User: What chemical problem does this site pose for a binder?

Advisor: The target, a winged helix-turn-helix domain-containing protein from Eubacteriales, presents strands and loops that mix greasy side chains, acids and exposed backbone. A binder has to cover the greasy patches while finding partners for the polar groups it buries.

User: Here are the sequences, each numbered sequentially, without an antibody numbering scheme.

Target: MVFDPGQRILIGTEGECSLSKRESALLESLLRHPGQTFTREVLLSRVWGPDAPVEDGNLDNYVYFVRRRLRQVGSALEVCTVRGVGYRLERGHV

Starting nanobody: QVQLQESGGGLVQAGGSLRLSCAASGRTFSIRAMGWFRQAPGKEREFVAAIIISSGNTNYADSVKGRFTISRDNAKNTVYLQMNSLKPEDTAVYYCAAAVRIGRGRVRFYWGQGTQVTVSS

Here is the predicted structure of the unmutated complex.
């Protein structure tokens, strides 16, 4: 999988797509430390800025969108929910 | 539709450097990204590095960050992998790959024949 956050392009073994600004920011944040769990607060701050509301609904919607994009391009990466904590990016290859 | 030819492999001592080249020919206008994968004996092929053709943005496996650099020559449809600070663990067959657009958000990978890189201790 190849990702360009500046142009918001995602390319995988099965396809390619463009990402929205928020989708790209979310994926970029998760990719900085693969396998690290990021709290909801950290992800909200990184994607919506340090003054963003602490409301969780917007984050969950964009996690859903990013999951779809990863499946669309055939990426082996998965966004995993860590219940009560947040999200992390894992290689979901089985 | 796309043919890839690698070159530049060989034997090198640990700590040394090597530069791989991959030239693309055929229907190169459809190439979205080019990159390198490697396969050591008894292991699965693993991603090494890639460059997006339209933007020049690069991606690297964690195991090679800071040591390997992918670059490209726009005029020649050629990508390079500069491999510095080589370790015995880098010993593998290195494959060039191209992600080729085949329609409506669809991509197919094309592969070169591979070039052997051997790093001796």
């Amino acid at each position: 999988m190849v990702f360009d956050p500046g142009q918001r392009i995602l390319i995988g073994t099965e396809g390619e797509c463009s990402l929205s600004k928020r989708e790209s920011a979310l994926l970029e944040s998760l990719l900085r430390h693969p396998g690290q769990t990021f709290t909801r607060e950290v992800l909200l701050s990184r994607v919506w800025g340090p003054d963003a509301p602490v409301e969780d609904g917007n984050l969950d919607n964009y996690v859903y969108f990013v999951r779809r994009r990863l499946r669309q391009v055939g990426s082996a990466l998965e966004v995993c929910t860590v219940r009560g904590v947040g999200y992390r990016l894992e290689r979901g290859h089985v | 539709q796309v043919q890839l030819q690698e070159s530049g492999g060989g034997l090198v001592q640990a700590g040394g450097s090597l530069r791989l080249s991959c030239a693309a020919s055929g229907r190169t206008f459809s190439i979205r990204a080019m990159g390198w994968f490697r396969q050591a004996p008894g292991k699965e092929r693993e991603f090494v590095a890639a460059i997006i053709i339209s933007s020049g943005n690069t991606n690297y496996a964690d195991s090679v960050k800071g040591r390997f650099t992918i670059s490209r020559d726009n005029a020649k449809n050629t990508v390079y992998l500069q491999m510095n600070s080589l370790k015995p663990e880098d010993t593998a067959v290195y494959y060039c790959a191209a992600a080729v657009r085949i329609g409506r958000g669809r991509v197919r990978f094309y592969w070169g024949q591979g070039t052997q890189v051997t790093v001796s201790s």

How do they meet?

Advisor: The nanobody's CDR2 covers target V2, D4 and I11, CDR3 follows target G12 through E16, and R32 in CDR1 forms a salt bridge with target E16. All structures and binding changes here are predictions, not measurements.

User: Each round mutates the parent, the best nanobody so far. Is N59→S, in CDR2, an improvement?

Advisor: No, a predicted regression. N59 rests against target V2 and hydrogen-bonds to the backbone of target F3. With the shorter serine, no reliable binding arrangement emerges in this parent, so the cause is uncertain.

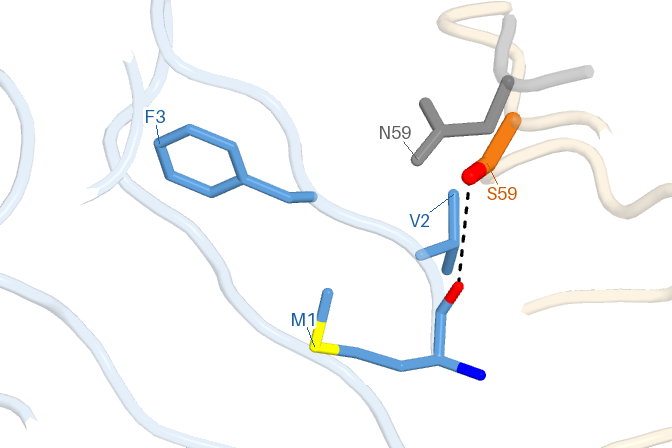
N59→S beside target M1, V2 and F3, with the old side chain gray, the new one orange and target residues blue. Dashes in these pictures mark polar contacts in a single prediction; the text counts only contacts that most of the models share.

User: Gain, loss or no change from A33→V in CDR1 with G105→H in CDR3?

Advisor: A large predicted loss. A33 grazes target I11, and G105 makes a backbone-to-backbone hydrogen bond with target E16. The variant cannot be placed convincingly. Both mutations add bulk, and either could be responsible.

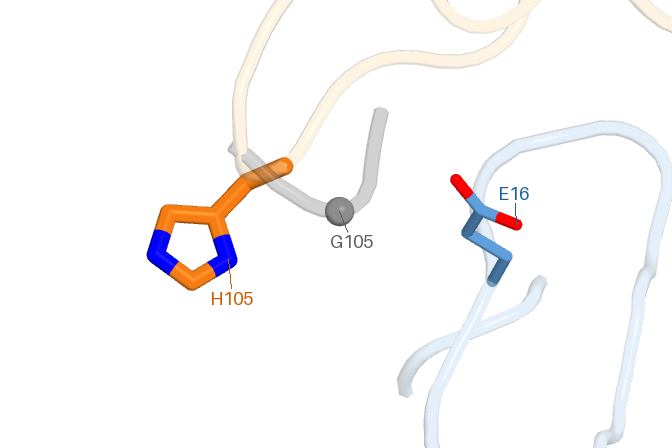
G105→H near target E16, overlaid on the parent's pose.

User: Does N59→D weaken or strengthen binding?

Advisor: It weakens predicted binding sharply, leaving no dependable pose. Aspartate resembles asparagine in shape, but its side chain cannot donate a hydrogen bond. Its negative charge may also sit poorly by greasy target V2 and acidic D4.

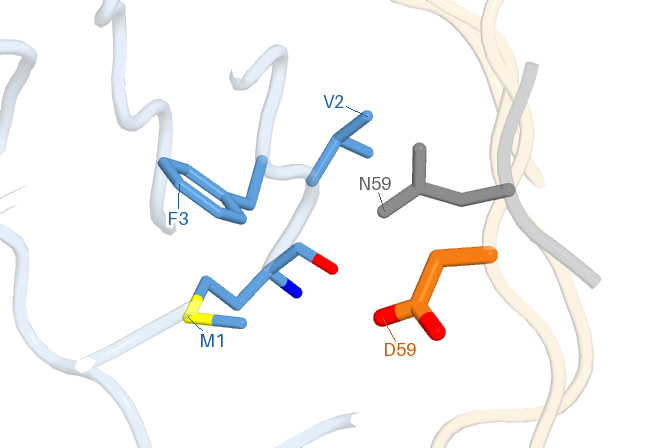
N59→D beside target M1, V2 and F3.

User: If V107→Y, in CDR3, were built, would it beat the parent?

Advisor: Probably not; it is predicted to fall far short. V107 lies against target G15 and E16, its backbone bonded to that of target E14. Tyrosine yields no credible complex, perhaps because its ring prevents so close an approach.

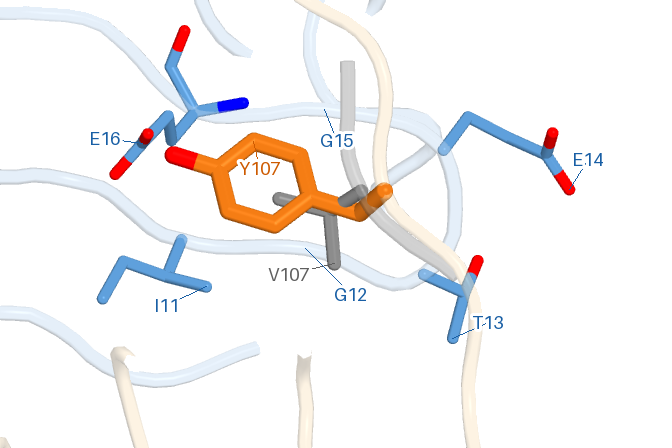
V107→Y against target I11 through E16, overlaid on the parent's pose.

User: Does F109→T, also in CDR3, hold the target more tightly?

Advisor: Seemingly yes, with a far tighter predicted grip. Phenylalanine leans on target G12 and T13. Threonine keeps the T13 contact and adds a hydrogen bond to its backbone, while binder A33 settles against target I11. A small polar group seems to suit this exposed backbone better than a ring. This variant becomes the parent.

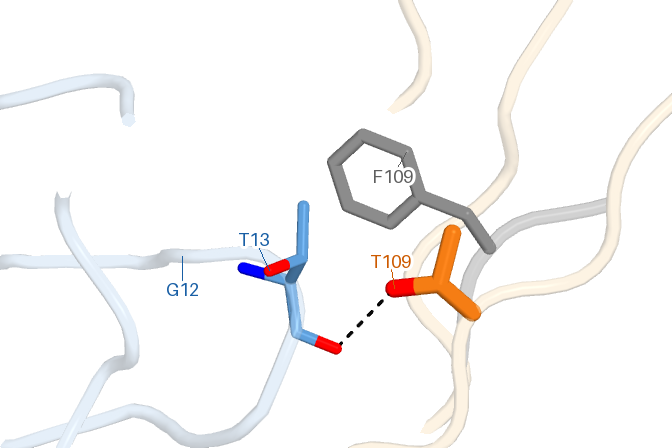
F109→T beside target G12 and T13.

User: Is S55→T in CDR2 with V107→I an improvement?

Advisor: Yes, a predicted improvement. T55 retains serine's hydrogen bond to target D4 and also reaches target Q7. I107 preserves the backbone bond and now lies along target T13 through E16. Each adds a carbon without disturbing existing bonds, but neither can be credited alone. Both carry forward.

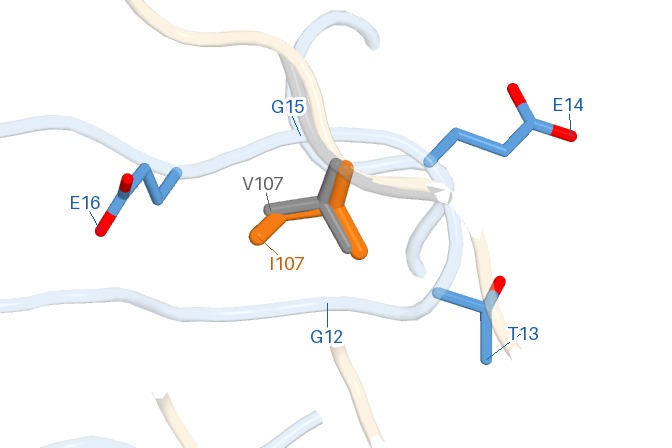
V107→I along target G12 through E16.

User: Gain, loss or no change from G105→E?

Advisor: A large predicted loss. Glycine's backbone bonds to target E16, whereas the glutamate variant finds no trustworthy pose. Repulsion between the acids could contribute, as could simply having a side chain here.

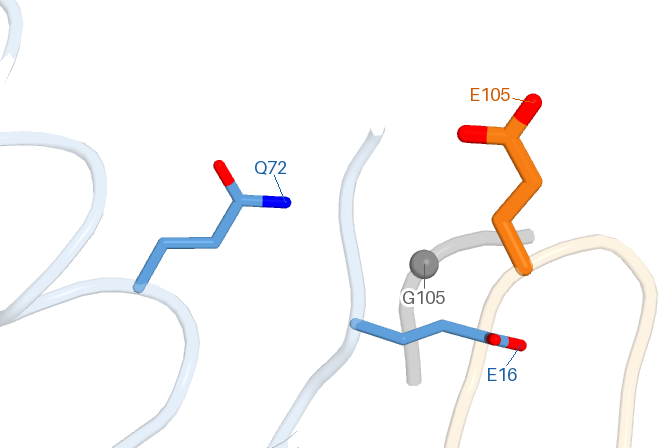
G105→E near target E16 and Q72, overlaid on the parent's pose.

User: Does N57→P, in CDR2, weaken or strengthen binding?

Advisor: Neither; predicted binding is steady. Proline touches target D4 just as asparagine does, suggesting the amide is dispensable. Framework F37 picks up a contact with target T13, to no evident benefit. The parent stays.

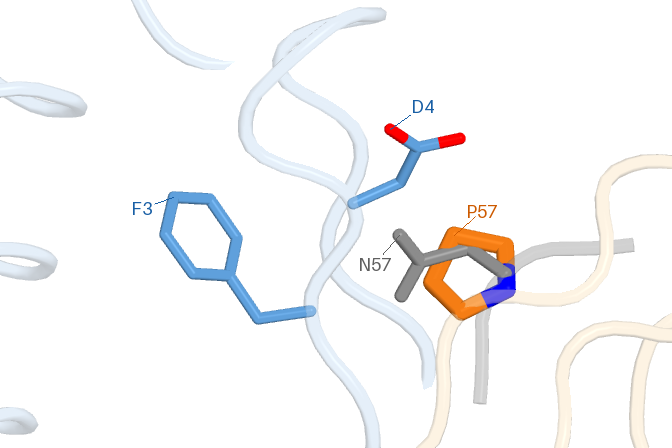
N57→P beside target F3 and D4.

User: Would R32→K with G105→D beat the parent, if built?

Advisor: Probably not; it is expected to fall well short, with no convincing pose. R32 touches target I11 and pairs with target E16, which also bonds to the binder's G105 backbone. Lysine keeps the positive charge, while aspartate brings an acid near E16. Losing glycine could suffice to explain this, so lysine's own effect is unknown.

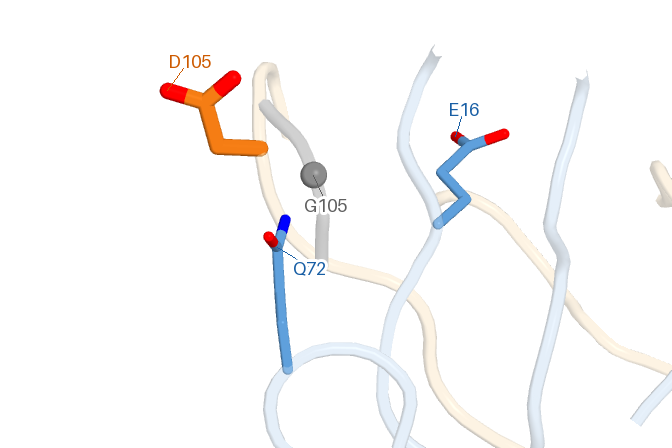
G105→D near target E16 and Q72, overlaid on the parent's pose.

User: Does N59→S hold the target more tightly in the current parent?

Advisor: Seemingly yes; predicted binding improves. Serine keeps both the target V2 contact and the bond to target F3's backbone, though binder T55 slips away from target Q7. The contacts do not explain the gain. Since this mutation loses in the starting design, the intervening changes may steady the complex enough to accommodate it. S59 joins the parent.

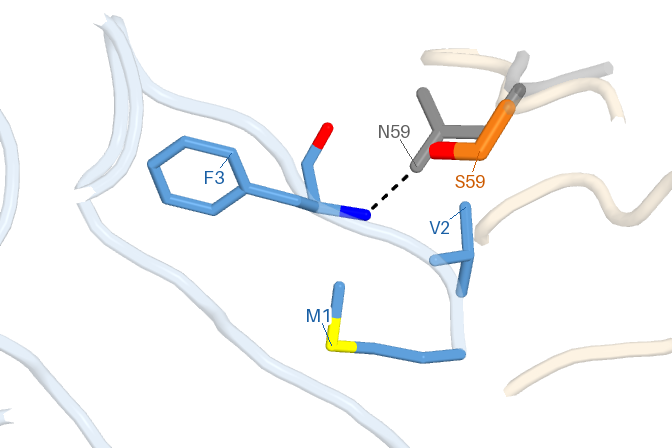
N59→S beside target M1, V2 and F3.

User: Is N57→V an improvement?

Advisor: No; predicted binding is neither better nor worse. Valine, like asparagine and proline, rests against target D4. Elsewhere, binder E44 meets target V94 and binder I52 leaves target I9. Position 57 appears tolerant, and the parent keeps asparagine.

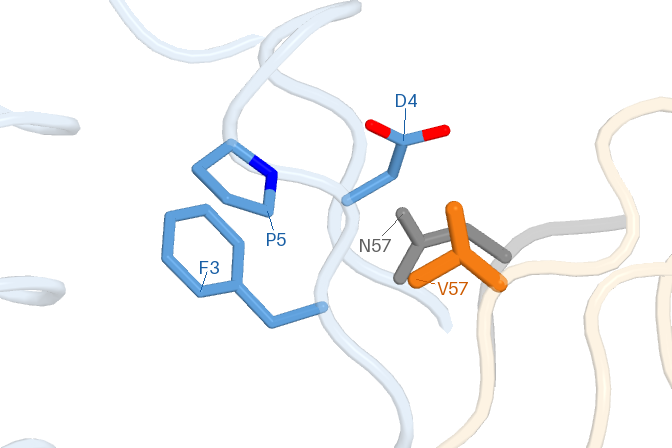
N57→V beside target F3, D4 and P5.

User: Gain, loss or no change from G105→S?

Advisor: A large predicted loss, without a reliable pose. Serine is small and neutral, so charge cannot be the whole explanation at 105. Bonding to target E16's backbone probably takes a tight fit or a loop conformation that favors glycine.

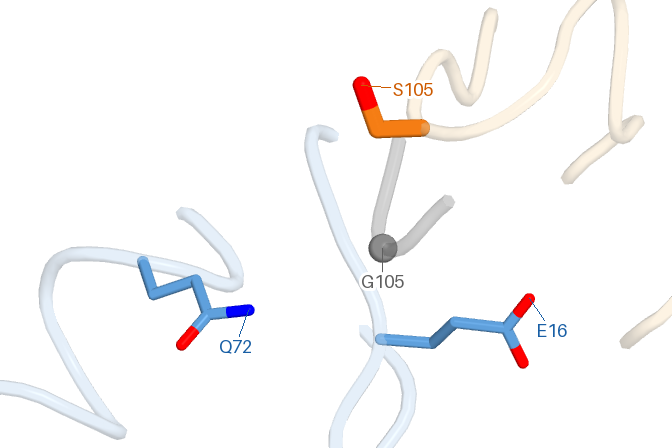
G105→S near target E16 and Q72, overlaid on the parent's pose.

User: Does T58→A, in CDR2, weaken or strengthen binding?

Advisor: Neither; the prediction holds steady. Threonine only brushes target V2 and F3, and alanine still brushes V2. This side chain seems to contribute little, and the parent is unchanged.

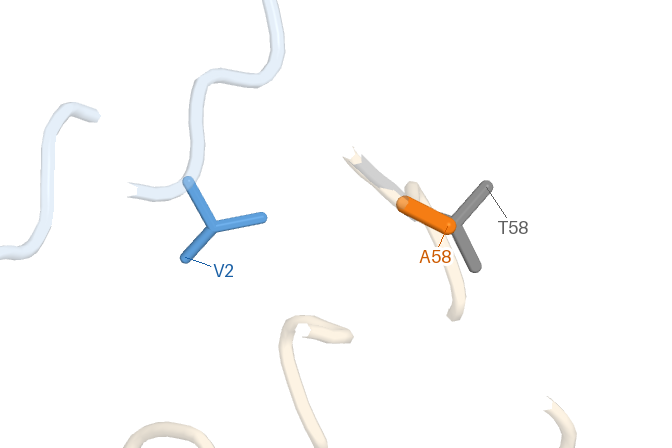
T58→A near target V2.

User: If R106→K, in CDR3, were built, would it beat the parent?

Advisor: Probably not; they are predicted to be even. Both side chains are long and positive, and both residues just skim target E14 and G15. R106 stays.

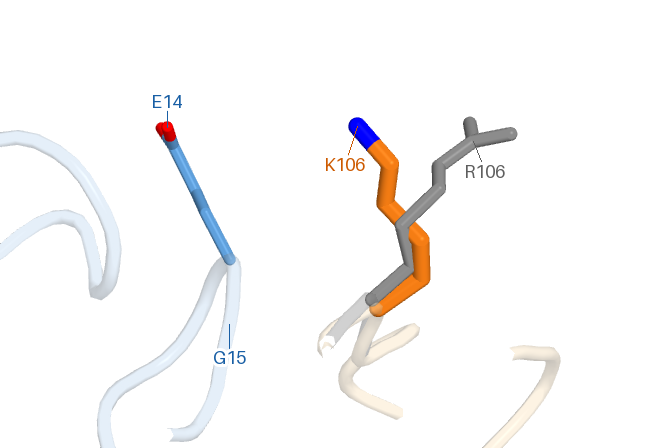
R106→K near target E14 and G15.

User: Does R106→N hold the target more tightly?

Advisor: Seemingly not; its predicted grip loosens greatly, and its placement becomes uncertain. Arginine's faint contacts with target E14 and G15 do not account for that. Because lysine is tolerated, positive charge near this acidic loop may matter even without a salt bridge.

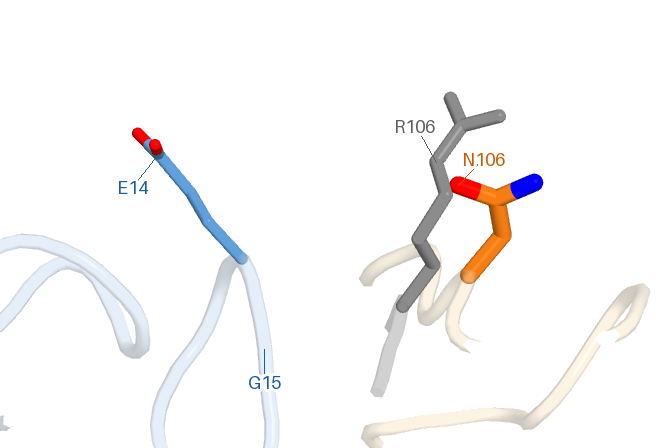
R106→N near target E14 and G15, overlaid on the parent's pose.

User: Are T58→A and R106→K together an improvement?

Advisor: No; predicted binding is about the same. A58 still grazes target V2, and K106 target E14 and G15. These individually neutral mutations remain neutral together, and neither is kept.

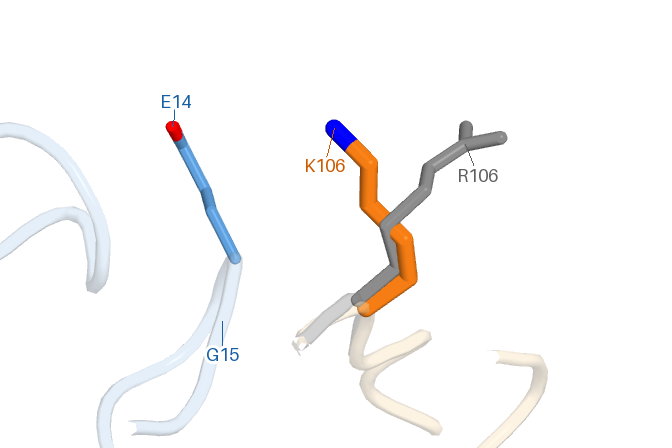
R106→K near target E14 and G15, in the variant also carrying T58→A.

User: Gain, loss or no change from S59→F?

Advisor: A large predicted loss. Phenylalanine spreads across target V2, F3 and D4 but forfeits the bond to F3's backbone. Binder N57 gains a hydrogen bond to target D4, yet binder A33, F47 and A50 lose target I11, M1 and V2, respectively. The ring seems to wedge the surfaces apart.

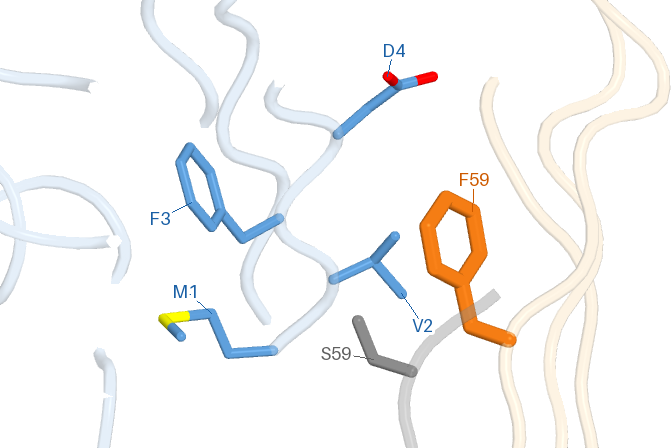
S59→F beside target M1, V2, F3 and D4.

User: Which design comes out best overall?

Advisor: The one carrying S55→T, N59→S, V107→I and F109→T. It is predicted to bind far better than the start, with a confidently modelled interface.

Its sequence: QVQLQESGGGLVQAGGSLRLSCAASGRTFSIRAMGWFRQAPGKEREFVAAIIISTGNTSYADSVKGRFTISRDNAKNTVYLQMNSLKPEDTAVYYCAAAVRIGRGRIRTYWGQGTQVTVSS

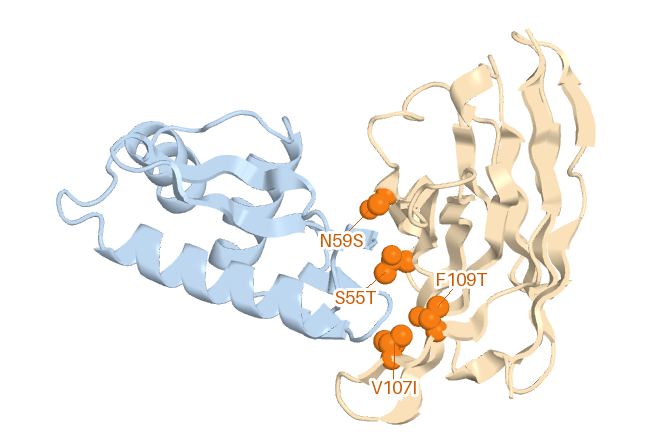
The final complex, with the target pale blue, the binder pale orange and side chains differing from the start as orange spheres.

User: So what does this target want from a binder?

Advisor: The predictions favor a close fit to its exposed backbone. Along target T13 through E16, that means glycine at binder position 105, a branched aliphatic residue such as isoleucine at 107, and threonine at 109, the clearest single gain. They also favor positive charge nearby: arginine or lysine at 106, with R32 and R101 forming modelled salt bridges to target E16.

In CDR2, A50 and I52 cover greasy target residues, a hydroxyl at 55 bonds to target D4, and a small neutral polar residue at 59 meets target F3's backbone, with serine preferred only in the improved parent. Positions 57 and 58 tolerate the changes tried. The predictions argue against any side chain at 105, aromatic rings at 59, 107 or 109, an acid at 59, and giving up the long, positive side chain at 106.